Q: The target is the DUF4375 domain-containing protein from Listeria booriae.

Target sequence: MMRLDWPELDERECNKDWESAIEYSYSEWDKDQSNKTKLIRTLFLYWYVYVEDISPFLSDDLVLSRLKTVSSFGKEYLSDNIDFQWLYGYVSSINPELFGKLEDYDEIEQEGRLFIKRALEKEPKNIFLQMLEKGTEPYDKYSKWKYDRRNDLERYFKNFFQGCSLYDEYFAEIGNKSL

Starting binder: MSKFFNPFYIIRAMKSLIRLFRILEKKGDKKEIEILKKIMKRLQEEGKILIKQLNDPRFVRRIRRLIKIMRAVLSQ

This is the structural model for those sequences.
Amino acid sequence: MMRLDWPELDERECNKDWESAIEYSYSEWDKDQSNKTKLIRTLFLYWYVYVEDISPFLSDDLVLSRLKTVSSFGKEYLSDNIDFQWLYGYVSSINPELFGKLEDYDEIEQEGRLFIKRALEKEPKNIFLQMLEKGTEPYDKYSKWKYDRRNDLERYFKNFFQGCSLYDEYFAEIGNKSL
Amino acid sequence: MSKFFNPFYIIRAMKSLIRLFRILEKKGDKKEIEILKKIMKRLQEEGKILIKQLNDPRFVRRIRRLIKIMRAVLSQ
């Protein structure tokens, strides 16, 4: 599991320049489609801005179309990459309706959970990937597991998700927050 | 099988489905709307269960608000 540093996108996200971040990320990925960092970071940004409703300057149809384009490419060419596996698995298991037909909701959700499991199998001692897999457990079981490991999770955050980008801040928050 | 009991996850699941409903409503996609309502009903029930387990009133308040919005959608 690698850091997905993209300095030019990080700057835009740190400044909360959402319009620039959204257009820059997709445009740069489209020019260099095999670049895993660009694909995965664009996928995450588009998921977040859609779900949090912070992209009023783009139509919903365009955002959804770009989400499906980027994720479909990732499934075809990056399905064995650990970083695609955990990030796509994470967003698709929460919001499967964004990544396929609505009648396939349960199938896509299950596919997302399997992607997370495959990523964890590659690094079974990675506490962050363990947390993502545990995020589907009942709340009292998940919260106990997370509380018991809170110091290890905090240490992981300080070493891995430490920037001001949306990507870093988001995953640091879910990794560090006690529930 | 429950979707997720984590409040960060269920809030995002609910918000996205509500937004999708408004998109489908504008297009008049009745078949898709009926599928969506079945999913929303399951998620509403999961949210009601999770509220009973949460200690942070800010999460409870947010999830209750989203459940109310989904109830209005389901009554259409």
């Amino acid at each position: 599991m690698m850091r997905l540093d993209w300095p030019e996108l990080d700057e835009r996200e740190c400044n909360k320049d959402w319009e620039s971040a959204i257009e820059y990320s997709y445009s740069e990925w489209d020019k260099d489609q095999s670049n895993k960092t660009k694909l995965i970071r664009t996928l995450f940004l588009y998921w977040y801005v859609y779900v949090e409703d912070i992209s009023p300057f783009l139509s919903d149809d365009l955002v959804l179309s770009r989400l499906k384009t980027v994720s479909s490419f990732g499934k075809e060419y990056l399905s064995d990459n650990i970083d695609f596996q955990w990030l796509y698995g994470y967003v698709s298991s929460i919001n499967p309706e964004l990544f396929g037909k609505l009648e396939d909701y349960d199938e896509i959700e299950q596919e997302g959970r399997l992607f997370i499991k495959r990523a964890l199998e590659k690094e079974p001692k990675n506490i962050f990937l363990q947390m993502l897999e545990k995020g589907t457990e009942p709340y009292d079981k998940y919260s106990k597991w997370k509380y018991d490991r809170r110091n290890d999770l905090e240490r992981y955050f300080k070493n891995f998700f430490q920037g001001c980008s949306l990507y870093d801040e988001y995953f640091a928050e879910i990794g560090n927050k006690s529930l | 099988m429950s979707k997720f009991f984590n409040p960060f996850y269920i809030i995002r699941a609910m918000k996205s489905l509500i937004r999708l409903f408004r998109i489908l409503e504008k297009k008049g996609d009745k078949k898709e709307i009926e599928i969506l309502k079945k999913i929303m009903k399951r998620l509403q029930e999961e949210g009601k269960i999770l509220i009973k387990q949460l200690n942070d009133p800010r999460f409870v308040r947010r999830i209750r608000r989203l459940i109310k919005i989904m109830r209005a959608v389901l009554s259409q």

A: All structures and outcomes here come from computational prediction, with no measurement of binding behind them.

Q: With the starting binder as the reference, what do mutations L20V and L54E do?

A: Predicted affinity is much lower. In the binder's first helix, Leu20 rests against target Glu97 and Leu102, while the shorter valine meets Tyr50 instead. Loop residue 54 trades nonpolar contact with target Tyr139 for a hydrogen bond. Losing either leucine's packing could be responsible.

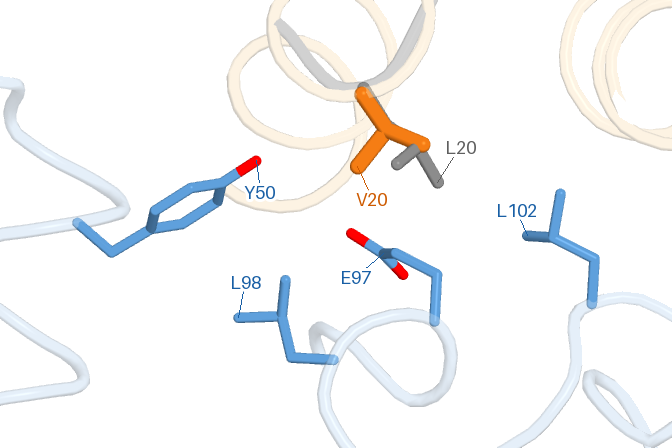
L20V beside target Tyr50, Glu97 and Leu102, with the old side chain gray, the new one orange and target residues blue. Dashes in these pictures mark polar contacts in a single prediction; the discussion ignores those that don't recur across predictions.

Q: What about F5V with L50M?

A: The pair ranks lower. Binder Phe5, in the opening loop, touches target Pro138 and Tyr139, and valine adds Gly135, Glu137 and Tyr142. In the second helix, Met50 keeps leucine's contact with target Tyr139. More contacts evidently need not mean a better fit.

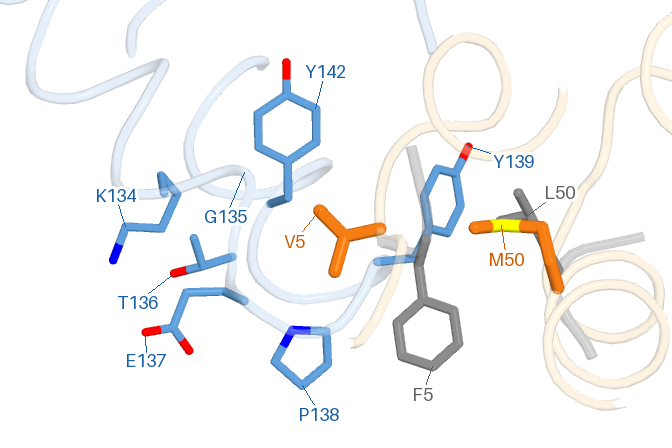
F5V and L50M near target Gly135, Pro138, Tyr139 and Tyr142.

Q: And L36V with R42A, both in the second helix?

A: They are predicted to weaken binding. Val36 still reaches target Leu102, but alanine cannot replace Arg42's salt bridge to target Asp106. That lost charge pair is a plausible cause, though the trial doesn't isolate it.

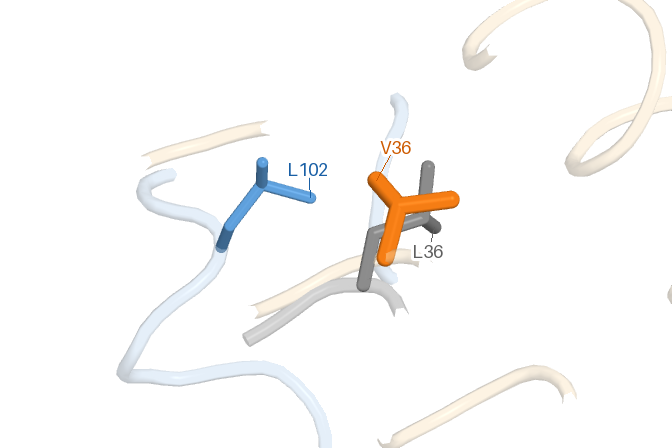
L36V next to target Leu102.

Q: How do K15E and I39T fare?

A: They rank far lower. Binder Lys15 forms a salt bridge with target Glu52, which the negatively charged glutamate gives up. Binder Ile39 lies against target Leu102 and Tyr105, whereas the smaller, more polar threonine retains only Tyr105.

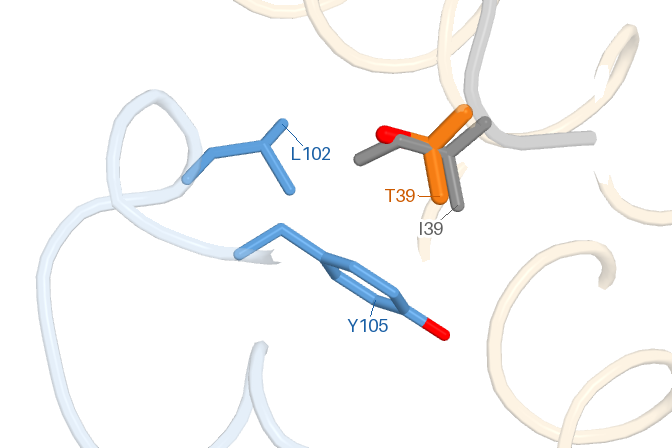
I39T with target Leu102 and Tyr105.

Q: What happens with F5M and R19K?

A: Predicted affinity is higher, and this design becomes the reference. Met5 only grazes target Tyr139, where phenylalanine had packed. Lys19 preserves arginine's salt bridges to target Asp53 and Asp60 and its hydrogen bond to the Tyr50 backbone, while its packing shifts from Asp53 to Asp60. These contacts don't clearly explain the gain.

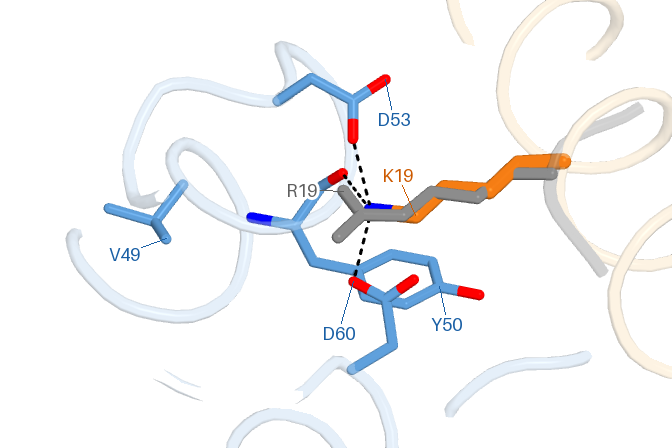
R19K among target Tyr50, Asp53 and Asp60.

Q: What comes of F4N and R12F?

A: The design ranks higher, so both mutations carry forward. In the first helix, Arg12 lay against target Trp47, Val51 and Tyr170 and paired with Glu52. Phenylalanine loses the salt bridge but keeps those neighbors and adds Tyr48, suggesting that this aromatic pocket suits a nonpolar ring. Asn4 may also contribute, touching target Gly135 and Thr136 where the previous reference's Phe4 had no stable partner.

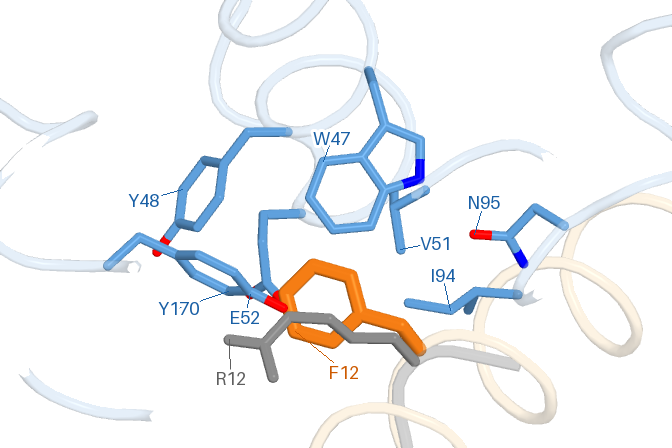
R12F amid target Trp47, Tyr48, Val51, Glu52 and Tyr170.

Q: How about Y9L with F12W?

A: Predicted affinity is lower. Leu9 still meets target Tyr90 and Ile94, and Trp12 keeps phenylalanine's partners. Elsewhere, binder Phe8 loses target Glu173 and binder Ile39 loses target Leu102. The bulkier tryptophan may shift the helix, but the cause is unclear.

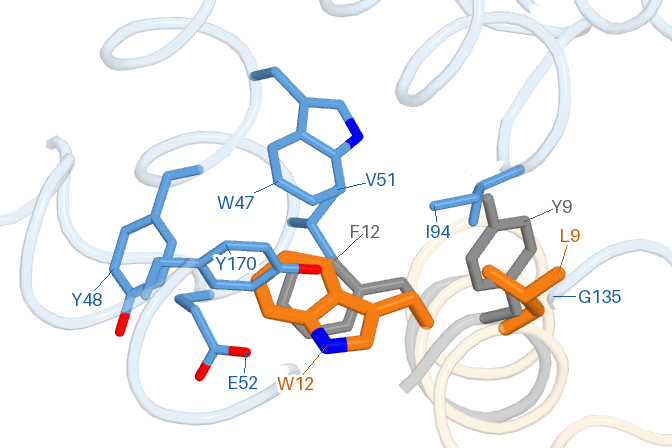
F12W and Y9L near target Trp47, Tyr48, Ile94 and Tyr170.

Q: What do F8Y and S16H do in the first helix?

A: Together they are predicted to weaken binding. Tyr8 stays against target Glu173 and Ile174 and adds a hydrogen bond to Glu173. His16 keeps serine's hydrogen bond to target Glu97 and also reaches Tyr50 and Leu98. Binder Lys19 and Leu20 lose some packing, which could reflect crowding by histidine.

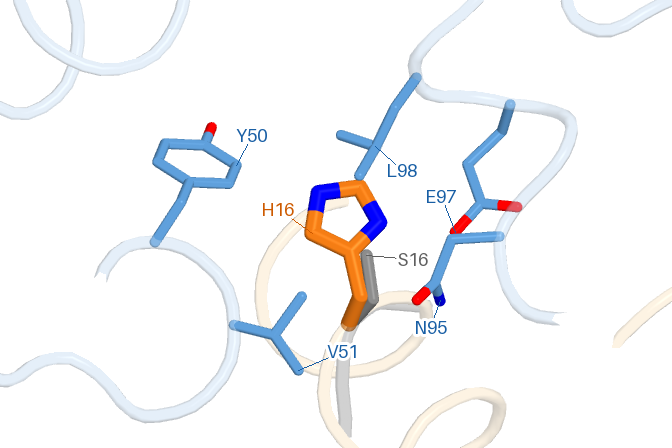
S16H beside target Tyr50, Val51, Glu97 and Leu98.

Q: And N4Q combined with F12W?

A: That ranks lower. Gln4 leaves asparagine's place against target Gly135 and Thr136 and merely brushes Glu137 and Pro138. Trp12 gains a hydrogen bond to target Glu52 but loses Tyr48. Both tryptophan trials fall behind, so the ring may be too large, although neither tests it alone.

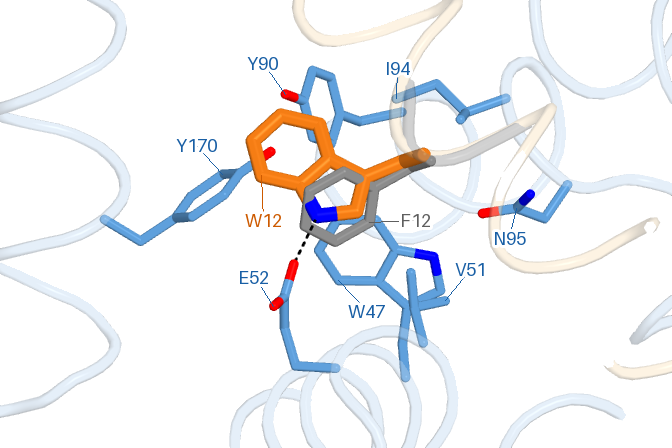
F12W with target Trp47, Val51, Glu52 and Tyr170.

Q: Where do L50F and F59Y land?

A: They rank lower than the reference. Phe50 contacts target Tyr139 as leucine does, and Tyr59, in the third helix, reaches target Leu179 from a previously unengaged position. The contacts offer no obvious reason for the drop.

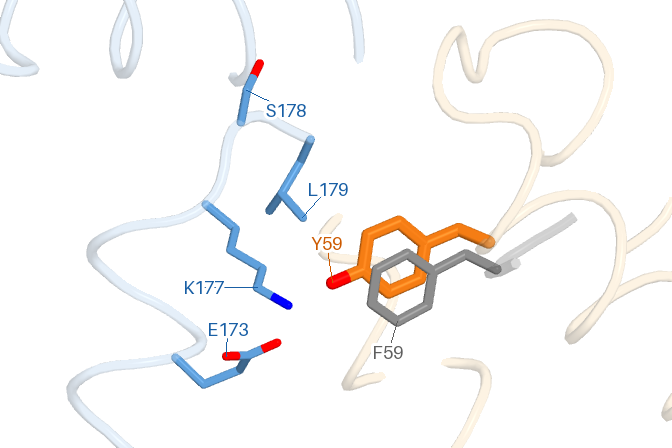
F59Y near target Glu173, Lys177, Ser178 and Leu179.

Q: What is the effect of K15L with K19R?

A: Predicted affinity is about the same, so the reference stays. Leu15 exchanges the salt bridge to target Glu52 for nonpolar contact with Val51, and Arg19 maintains the bridges to target Asp53 and Asp60. Binder Arg62 now pairs with target Glu52, perhaps compensating for the missing lysine.

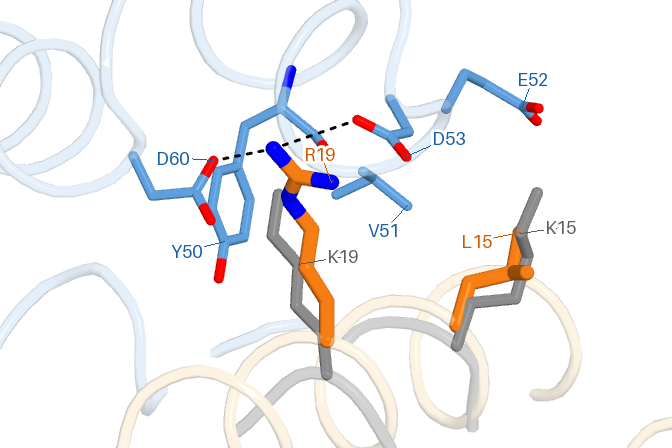
K19R and K15L alongside target Val51, Glu52, Asp53 and Asp60.

Q: What about S2P and Y9P?

A: The ranking hardly moves, and neither is kept. Pro2 loses serine's backbone hydrogen bond to target Arg113, while Pro9 retains tyrosine's contacts with target Tyr90 and Ile94. Proline often disrupts helices, but may be tolerated this near the start of one.

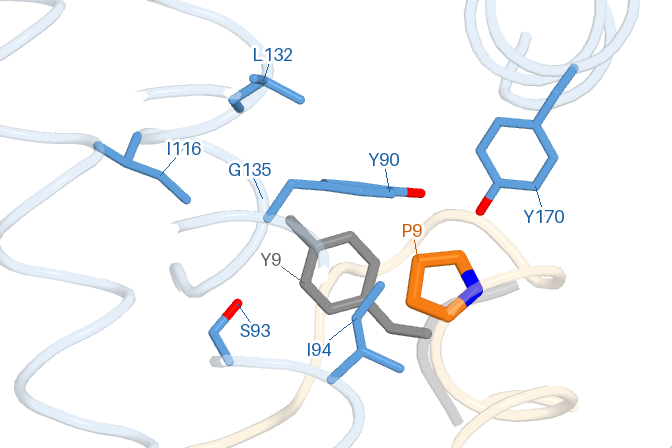
Y9P beside target Tyr90 and Ile94.

Q: How do K3R and K19S compare with the reference?

A: They are predicted to weaken binding. Binder Lys3 hydrogen-bonds to target Tyr105 and the Ser93 and Ile94 backbones, and pairs with Glu109. Arginine holds none of these despite its equal charge. Short, neutral Ser19 loses the bridges to target Asp53 and Asp60 and scarcely reaches Tyr50. Either loss could matter.

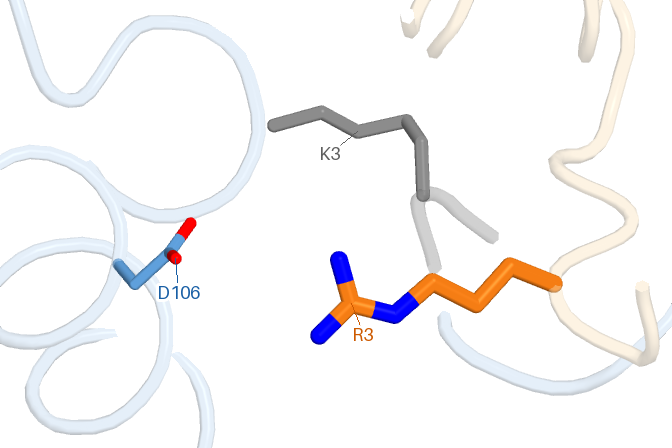
K3R near target Asp106, with the old binder overlaid on the new pose.

Q: And F12M with E32Q?

A: Predicted affinity is essentially unchanged, leaving the reference in place. Met12 keeps most of the pocket contacts but misses target Tyr170. In the second helix, Glu32 sits near the like-charged target Glu103, whereas glutamine hydrogen-bonds to it and touches Leu102. A loss and a gain may cancel, or both may be minor.

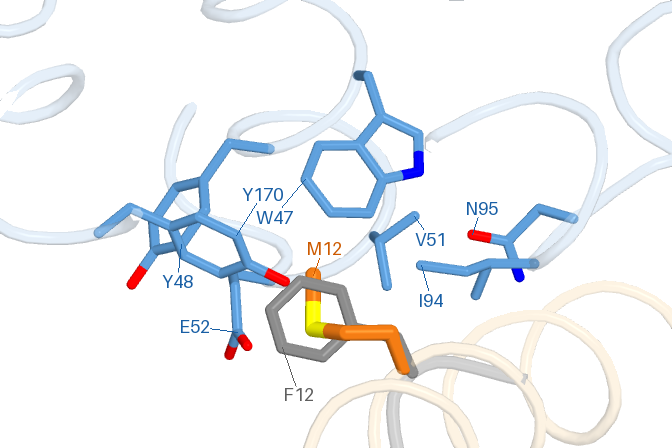
F12M among target Trp47, Tyr48, Val51, Glu52 and Tyr170.

Q: What happens when M5G accompanies E32Q?

A: The pair is predicted to strengthen binding, and both join the reference. Gln32 again replaces a likely repulsion from target Glu103 with a hydrogen bond. Met5 lay against target Pro138 and Tyr139 in the outgoing reference, while glycine only skims that area. Binder Met1 gains contacts with target Glu109, Gln110 and Arg113, so a more flexible loop may settle better. Neither mutation can be credited alone.

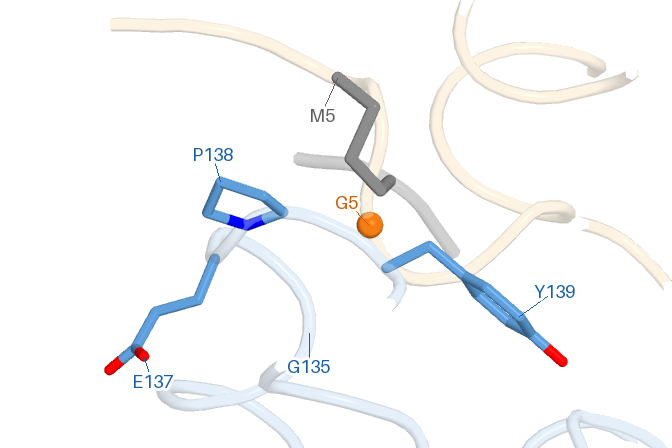
M5G near target Gly135, Glu137, Pro138 and Tyr139.

Q: How do N6P and F8I fare?

A: They rank about level with the reference and are not adopted. Pro6 stays against target Gly135 and Tyr142 but, lacking an amide hydrogen, loses asparagine's backbone bond to Gly135. Ile8 keeps phenylalanine's contact with target Ile174 and gives up Glu173.

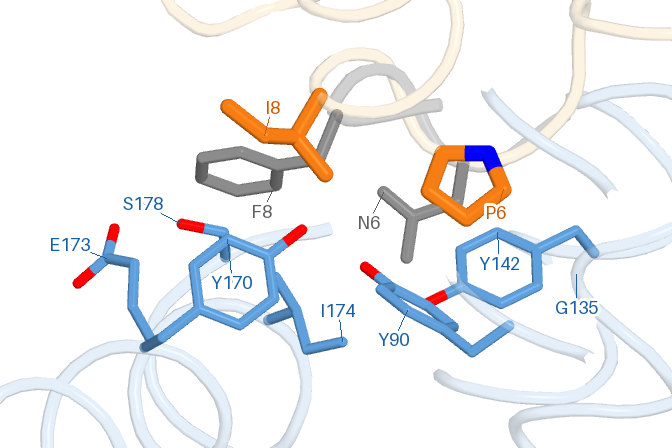
N6P and F8I with target Gly135, Tyr142, Glu173 and Ile174.

Q: Which design is best overall?

A: The one carrying F4N, F5G, R12F, R19K and E32Q, which ranks far higher than the start and has a confidently predicted interface.

Its sequence: MSKNGNPFYIIFAMKSLIKLFRILEKKGDKKQIEILKKIMKRLQEEGKILIKQLNDPRFVRRIRRLIKIMRAVLSQ

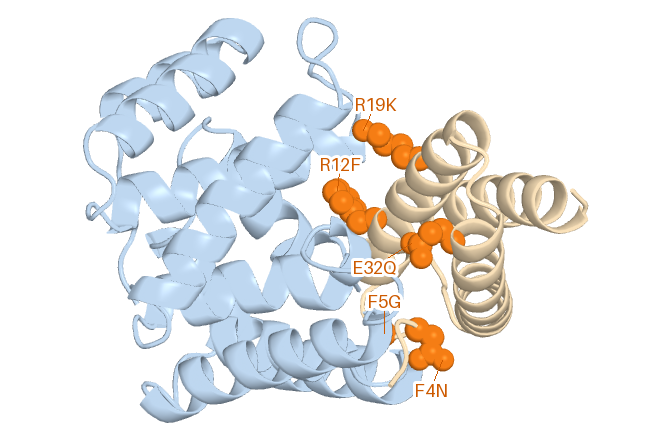
The final complex, with the target pale blue, the binder pale orange and side chains that differ from the start as orange spheres.

Q: So what does this target want from a binder?

A: The predictions favor a nonpolar side chain at binder position 12, in the pocket of target Trp47, Tyr48, Val51 and Tyr170. Phenylalanine suits it, and methionine may be tolerated. They also favor keeping binder Leu20 and Ile39 against target Leu102, and binder Leu50 and Leu54 against target Tyr139.

Around these patches the target is acidic, and the best design meets it with positive charges: binder Lys3, Lys15 and Arg42 face target Glu109, Glu52 and Asp106 respectively, while binder Lys19 spans target Asp53 and Asp60. That design also has neutral Gln32 beside target Glu103, and Asn4 and Gly5 in its opening loop. Binder positions 2, 6, 8 and 9 appear to accept some substitutions.

Because the mutations come in pairs, single-position preferences remain inferences. With that caveat, the predictions favor avoiding tryptophan at 12, arginine at 3, acidic residues facing the target's glutamates, and shortened side chains at 19, 20, 39 and 42.